# Minibinder design against ribosomal-protein-alanine N-acetyltransferase

The target was ribosomal-protein-alanine N-acetyltransferase from Hyphomicrobiales.

Target sequence: MSPLFASRPPVCRPLSVADADAAAAIHAEGFARGWPAGDLESLILDASVVADGCFSAGWLGGLVGFALSRAAGDEAEILSICVRRSEQGRGVGAALLGRHLARVGQRGARQLFLEVEEGNAAAIALYRRFGFQDVGRRKSYYHKPGGGVLDALVMRRPLG

Starting binder sequence: MRMSILEIQERYYDDAERFAEAVEGLSPEEKRRRLIEYLKEKYGPLWKELRPLFLKVMYNGTAI

Predicted complex (target, then binder):
Amino acid sequence: MSPLFASRPPVCRPLSVADADAAAAIHAEGFARGWPAGDLESLILDASVVADGCFSAGWLGGLVGFALSRAAGDEAEILSICVRRSEQGRGVGAALLGRHLARVGQRGARQLFLEVEEGNAAAIALYRRFGFQDVGRRKSYYHKPGGGVLDALVMRRPLG
Amino acid sequence: MRMSILEIQERYYDDAERFAEAVEGLSPEEKRRRLIEYLKEKYGPLWKELRPLFLKVMYNGTAI
């Protein structure tokens, strides 16, 4: 039946402040301007913010991805969504995004916005599979390690 | 009058970029302190509504 030592899928649950250091570490893998744990803590505690994490079940299991969105009236926006670099391409992003969409919708939001680096083909493909559509572009939005900047696509998805 | 998320981005994104550039290289504590001071002084009661945009611009948001 089930293998005794088969890898387990990640488990997604709400983030708590105890996860803020791990979330900051994941964010810093991808960005020259990593979010400090203190700012992540304050967002996790913010009543208008929906915060979700996914966790590995391995022997050193821990946070492998997180998403933060702010709800304002019937709109919401993703403030950050990140998956640990070593865990990318393994379905963590899809699991996290699916849970997060449901949670944001439960807060009463009727549409969700995000920005994504124009060169991030994997993320863009994932967002399109989840029903996001392009609605705009921001010039010089992302700052890469080494000083480069890229445009961001602005995408939107209905909820509910 | 209520501003949508896209209106907030359109009206304030350039200021958030200028702020992020102005504080580049400062410690996280200094950035946080300056951000709150800046937003309160310039935008008054809107400061809490605008802070998430500024944080998002200062620290970038997505890696999947």

All structures and binding outcomes described here were computational predictions, not measurements.

## The binder's tail and first helix

Step 1 changed binder tyrosine 59 to leucine and asparagine 60 to methionine, both in the C-terminal tail. Tyr59 had rested against target Trp35 and Pro36, with backbone hydrogen bonds to His27 and Trp35, while Asn60 had touched target Tyr142. The pair ranked lower than the start and was dropped. The binder could not be placed reliably on the target, so no contacts explained the result.

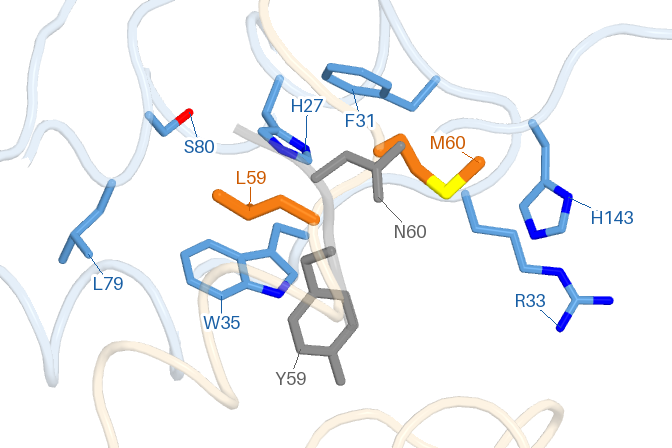
Tyrosine 59 to leucine and asparagine 60 to methionine near target His27, Phe31 and Trp35, with old side chains gray, new ones orange and target residues blue. These views use one predicted model apiece and draw its polar contacts as dashes; the text counts only contacts that most of the models share.

Step 2 changed glutamine 9 to asparagine in the binder's first helix, where Gln9 had hydrogen-bonded to target Glu77, Glu115 and Arg138. Predicted binding improved, and this became the running best. Asn9 bonded only to Glu77 in this model. The shorter amide may have fitted more easily against the target's charged strands, though the contacts alone did not explain the gain.

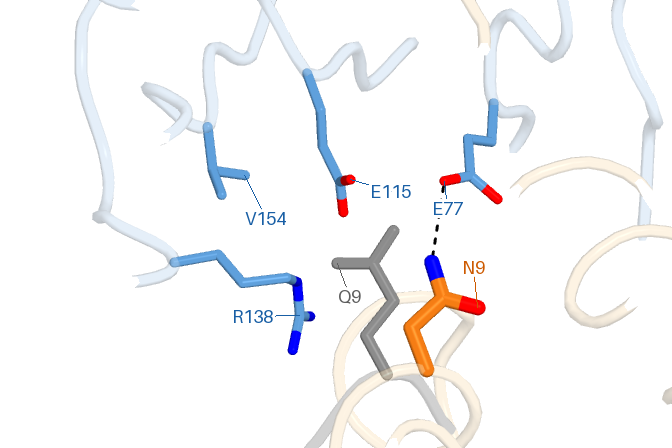
Glutamine 9 to asparagine, with target Glu77, Glu115 and Arg138.

Step 3 combined alanine 20 to isoleucine in the first helix with asparagine 60 to proline. Ala20 had no steady partner, and Asn60 by now lay against target Phe31, with backbone hydrogen bonds to His27 and Trp35. The pair was computed to be favorable, and both edits were carried forward. Ile20 only grazed target Arg33, Pro60 met target Tyr142, and binder Thr62 gained a backbone hydrogen bond to target Asn120. Proline may have stiffened the tail in a useful shape.

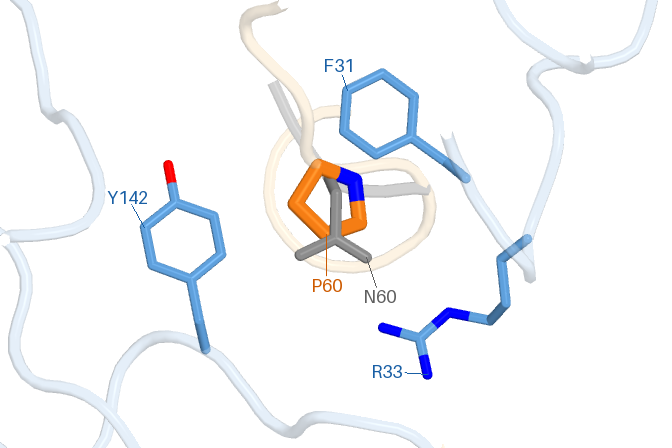
Asparagine 60 to proline, with target Phe31, Arg33 and Tyr142.

Step 4 changed tyrosine 13 to histidine, at a first-helix position that had leaned on target Arg138. The design ranked higher and became the running best. His13 lay against target Tyr141 and hydrogen-bonded to both its backbone and its side chain. The smaller ring, able to donate and accept hydrogen bonds, probably suited this partly polar patch.

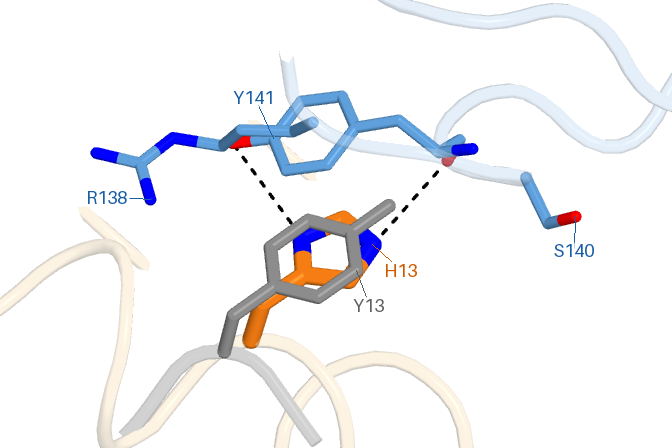
Tyrosine 13 to histidine, with target Arg138, Ser140 and Tyr141.

## The third helix and the start of the tail

Step 5 paired glutamate 49 to tyrosine, in the binder's third helix, with proline 60 to glutamate. Glu49 had brushed target Arg70, and Pro60 had contacted target Arg33 and Tyr142. The modelled interaction got weaker, and neither edit was kept. Tyr49 reached target Arg70 and Ala72. Glu60 formed a salt bridge with target Arg33 but also approached Glu117, so repulsion or a looser tail may have contributed.

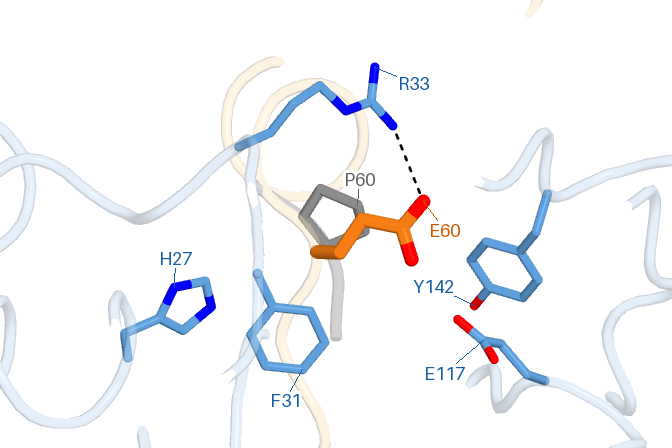
Proline 60 to glutamate, with target Arg33, Glu117 and Tyr142.

Step 6 changed glutamate 49 to aspartate and glycine 61 to serine. Both had made only faint contact, Glu49 with target Arg70 and Gly61 with target His27, Phe31, Ser80 and Ile81. Predicted binding was reduced, and the pair was discarded. Yet Asp49 formed a salt bridge with Arg70, and Ser61 hydrogen-bonded to His27, Ser80 and Ile81. These added contacts did not explain the loss, though the tail may have needed a backbone shape that glycine adopts most easily.

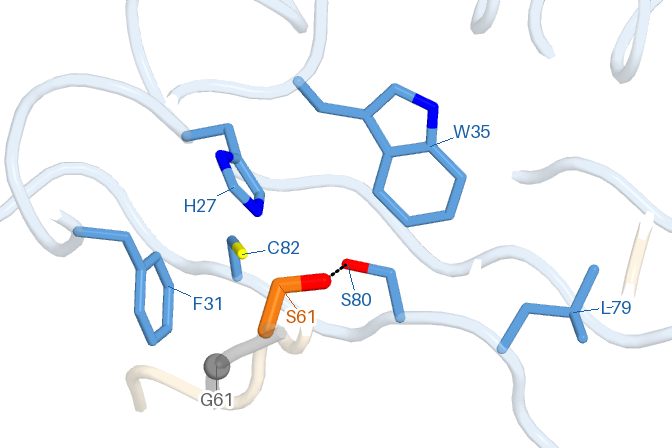
Glycine 61 to serine, with target His27, Phe31 and Ser80.

Step 7 changed tyrosine 59 to glutamine. In the running best, Tyr59 lay along the target loop from Arg33 to Pro36. The edit was predicted to be highly damaging and was rejected. Gln59 touched target His27 and Arg33 but no longer covered Gly34, Trp35 or Pro36. A slim polar side chain probably could not replace the broad aromatic surface.

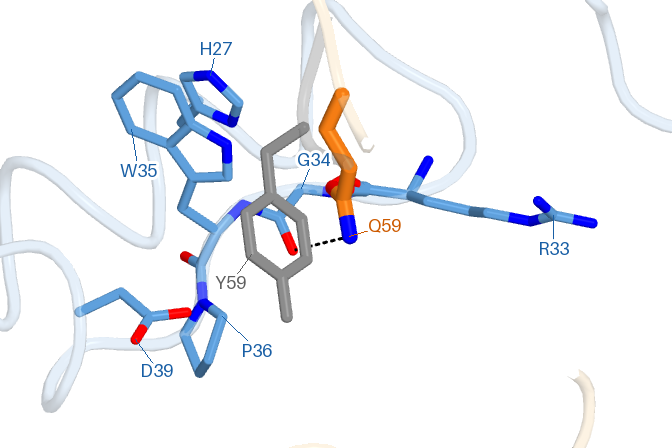
Tyrosine 59 to glutamine, with target His27, Arg33, Trp35 and Pro36.

## The edge of the first helix

Step 8 changed binder glutamate 17 to aspartate, where Glu17 had lightly touched target Tyr141 and His143. The variant ranked lower and was set aside. Asp17 had no steady target contact, and binder Leu6 lost its backbone hydrogen bond to target Arg138. Glutamate's longer reach or greater preference for helices may have mattered.

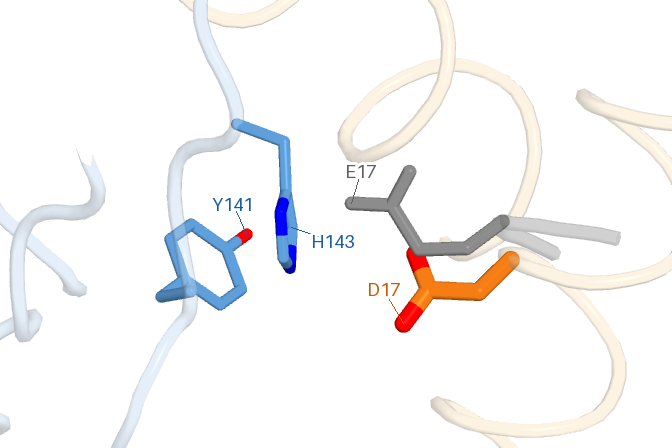
Glutamate 17 to aspartate, with target Tyr141 and His143.

## The tail and its tip

Step 9 changed isoleucine 64 to serine. This terminal binder residue had nestled among target Val83, Ala123 and Leu126, its backbone bonded to that of Gly89. The modelled interaction got much weaker, so isoleucine stayed. Ser64 merely skimmed target Ile81, and binder Ala63 lost its backbone pairing with Val83. The hydrophobic side chain had probably anchored the tail's end.

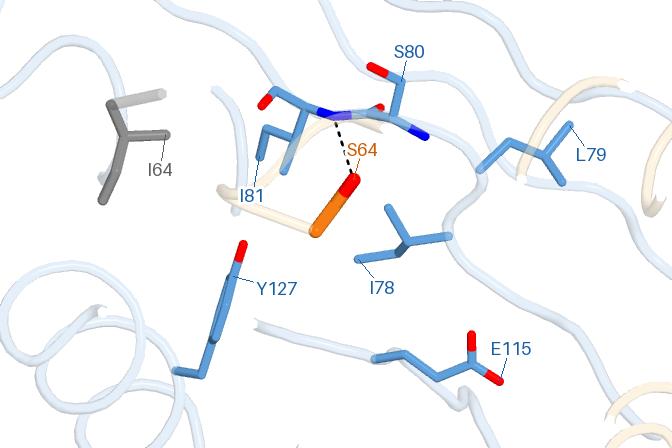
Isoleucine 64 to serine, with the old binder laid onto the new pose near target Ser80, Ile81 and Tyr127.

Step 10 combined glutamate 49 to tyrosine, beside target Arg70, with isoleucine 64 to tryptophan, among target Val83, Ala123 and Leu126. The combination was computed to be unfavorable and was not kept. Tyr49 again met target Ala72, while Trp64 kept those hydrophobic partners and added target Ile81, Gly93, Leu97 and Tyr127. The bulky ring may have fitted awkwardly, but Tyr49, also present in step 5, could equally have been responsible.

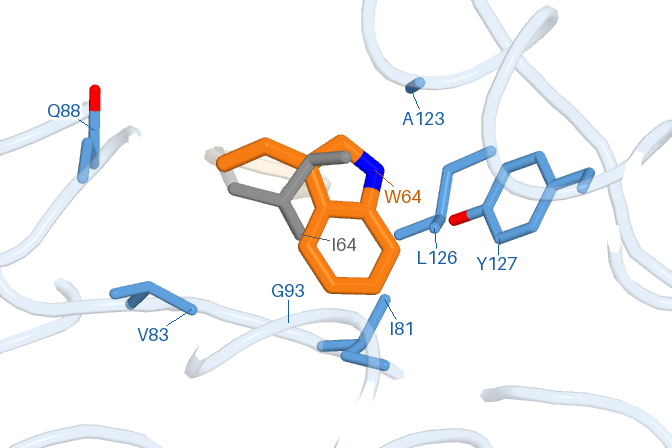
Isoleucine 64 to tryptophan, with target Ile81, Val83, Leu126 and Tyr127.

Step 11 changed proline 60 to alanine, replacing the ring that sat against target Arg33 and Tyr142. Predicted binding was reduced, and proline was retained. Ala60 lay against target Trp35 and Leu79 instead, and binder Val57 lost its backbone hydrogen bond to Arg33. This single edit supported the idea that proline held the tail in position.

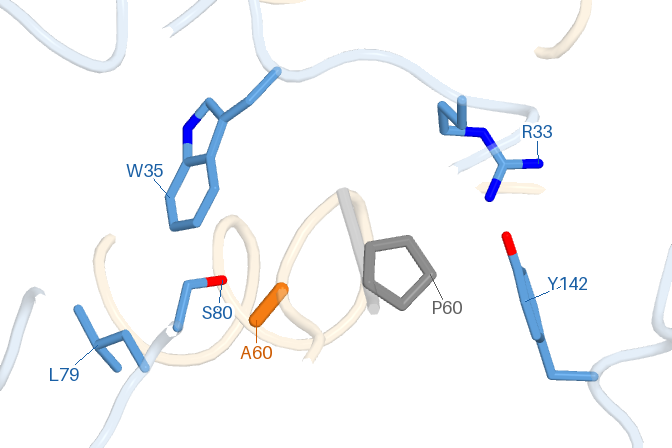
Proline 60 to alanine, with target Arg33, Trp35, Leu79 and Tyr142.

## The three helices and the tail

Step 12 changed arginine 32 to glutamate in the binder's second helix. Arg32 had touched target Gly38 and formed a salt bridge with Asp39. The design ranked lower and was dropped. Glu32 put a negative charge beside Asp39, most likely turning attraction into repulsion.

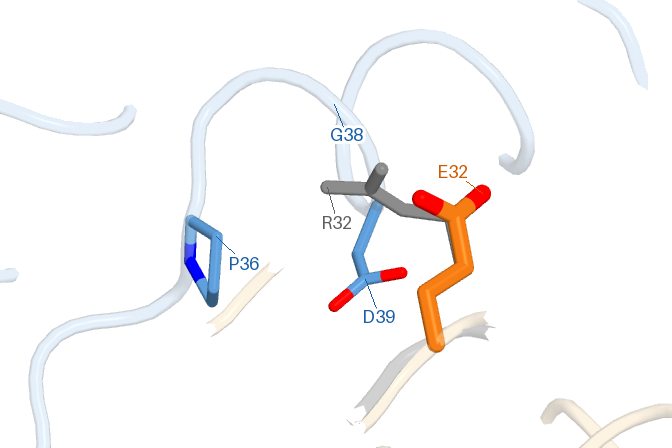
Arginine 32 to glutamate, with target Pro36, Gly38 and Asp39.

Step 13 changed proline 52 to phenylalanine in the third helix, where Pro52 had rested on target Arg70 and Leu79. The edit was predicted to be tolerated, ranking about the same, and the running best stood. Phe52 also reached target Leu43 and Val49, but binder Arg51 lost its salt bridge to target Asp39. The gains and losses may have cancelled.

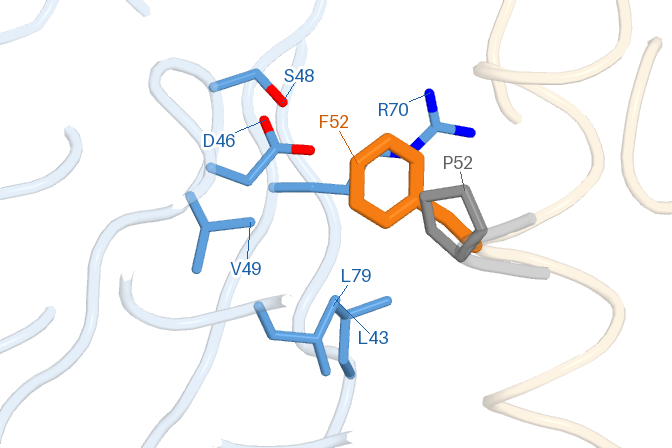
Proline 52 to phenylalanine, with target Leu43, Val49, Arg70 and Leu79.

Step 14 changed proline 28 to leucine in the second helix and proline 60 to leucine in the tail. Pro28 had contacted target Pro36, and Pro60 target Arg33 and Tyr142. Predicted binding fell sharply, and both prolines stayed. Leu28 kept Pro36 and added target Gly34, whereas Leu60 left its partners and made only glancing contacts. That pointed to a displaced tail, although the edits were not tested separately.

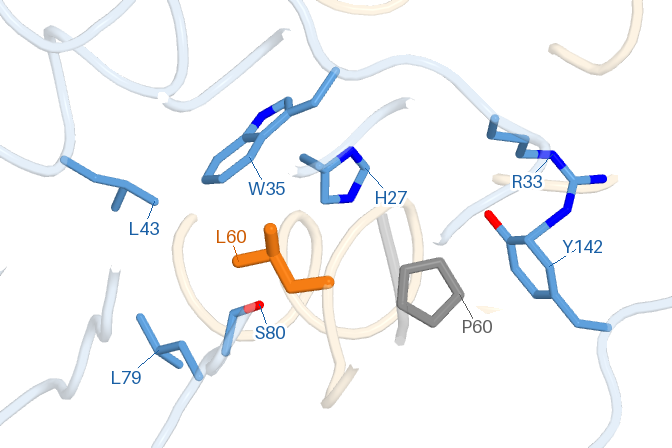
Proline 60 to leucine, with target His27, Arg33, Ser80 and Tyr142.

Step 15 paired isoleucine 5 to tyrosine with glutamate 17 to aspartate in the first helix. Ile5 had sat against target Ala72, Glu75, Ala76 and Glu77, and Glu17 had grazed target Tyr141 and His143. The pair was computed to be unfavorable and was discarded. Tyr5 hydrogen-bonded to target Glu77 and Glu115 and met Phe113, which binder Leu6 no longer touched. Asp17 again lacked a steady partner and had already ranked lower alone, so the tyrosine's own effect remained unclear.

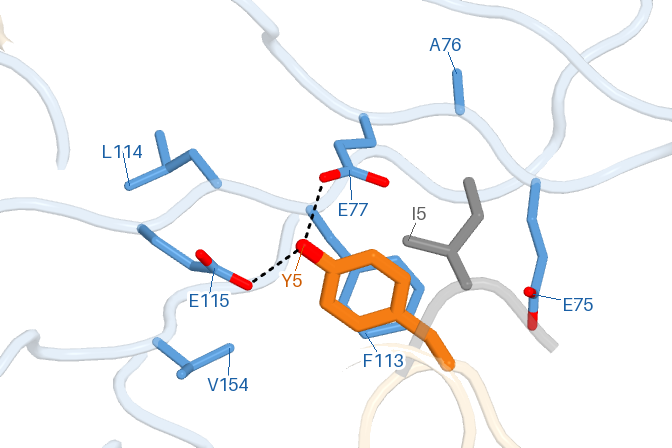
Isoleucine 5 to tyrosine, with target Glu75, Glu77, Phe113 and Glu115.

Step 16 changed proline 60 to isoleucine, beside target Arg33 and Tyr142, and isoleucine 64 to glutamate, among target Val83, Ala123 and Leu126. The design ranked far lower and was rejected. Ile60 contacted target Tyr141 and Tyr142, while Glu64 hardly engaged the target. Binder Val57, Met58 and Thr62 lost their backbone hydrogen bonds across the interface. A charge at the hydrophobic site and the loss of proline's rigidity may both have unsettled the tail.

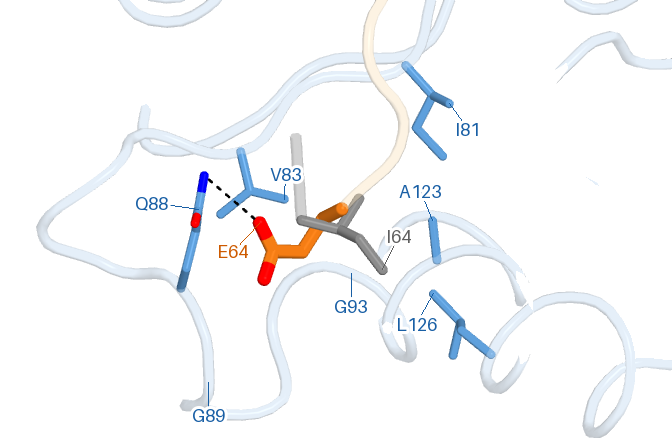
Isoleucine 64 to glutamate, with target Val83, Gln88, Ala123 and Leu126.

Step 17 combined histidine 13 to arginine with lysine 56 to arginine. His13 had bonded to target Tyr141, and Lys56, in the third helix, had formed salt bridges with target Glu77 and Glu115. The modelled interaction weakened, and neither edit was adopted. Arg56 preserved those bridges. Arg13 gained one with Glu115, but lost the bond to Tyr141's backbone and sat near the positive target Arg138, while binder Asn9 lost a bond it had by then formed with Glu115. Position 13 therefore seemed the likelier cause, though it was not isolated.

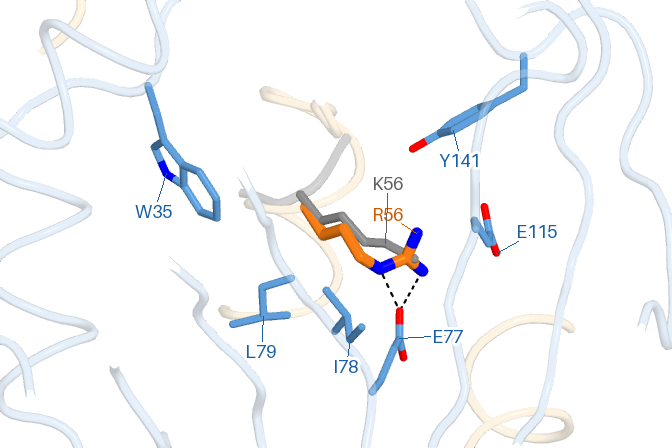
Lysine 56 to arginine, with target Glu77, Leu79 and Glu115.

Step 18 changed glycine 61 to leucine, where the tail passed lightly over target His27, Phe31, Ser80 and Ile81. The edit was computed to be strongly unfavorable, and glycine was kept. Leu61 pressed against target His27, Phe31 and Cys82, and binder Val57 lost its backbone hydrogen bond to target Arg33. Together with step 6, this suggested that the site needed glycine's small size or backbone freedom.

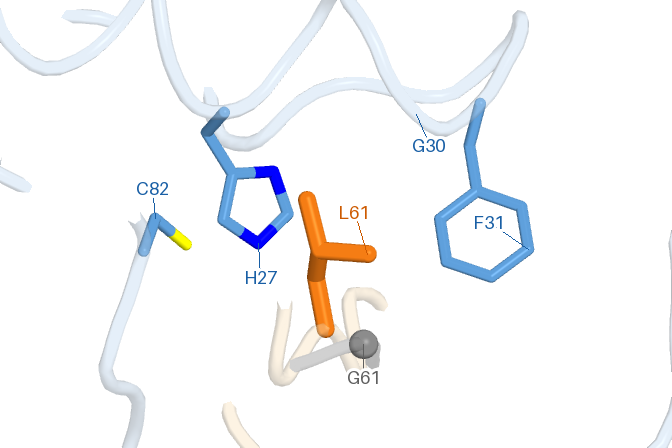
Glycine 61 to leucine, with target His27, Phe31 and Cys82.

## The whole interface

The best design overall came from step 4 and ranked far higher than the start, with a confidently predicted interface. It carried glutamine 9 to asparagine, tyrosine 13 to histidine, alanine 20 to isoleucine and asparagine 60 to proline. The contribution of Ile20 was never isolated.

Final binder sequence: MRMSILEINERYHDDAERFIEAVEGLSPEEKRRRLIEYLKEKYGPLWKELRPLFLKVMYPGTAI

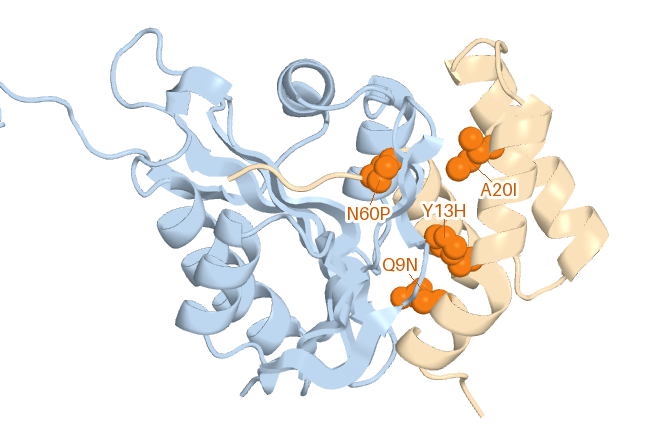
The whole final complex, with the target pale blue, the binder pale orange and side chains that differ from the start as orange spheres.

In the binder's tail, the predictions favored an aromatic residue at 59 along target Arg33 to Pro36, proline at 60, glycine at 61, and a hydrophobic isoleucine at 64 against target Val83, Ala123 and Leu126. Binder Ala63 paired its backbone with target Ile81 and Val83. Every large predicted loss involved an edit to this tail.

On the first helix, they favored compact hydrogen-bonding residues: Asn9 facing target Glu77 and Glu115, and His13 facing target Tyr141. Binder Ile5 and Leu6 supplied nonpolar contact, Glu10 paired with target Arg138, and glutamate was preferred to aspartate at 17. On the other helices, the favored design met target acids with positive charges, setting binder Arg32 and Arg51 against Asp39 and binder Lys56 against Glu77 and Glu115. Position 52 accepted either proline or phenylalanine.

The predictions argued against a polar or charged residue at binder position 64, a negative charge at 32, a side chain at 61, and the loss of Tyr59 or Pro60. Extra contacts alone were a poor guide, since several variants gained them and still ranked lower.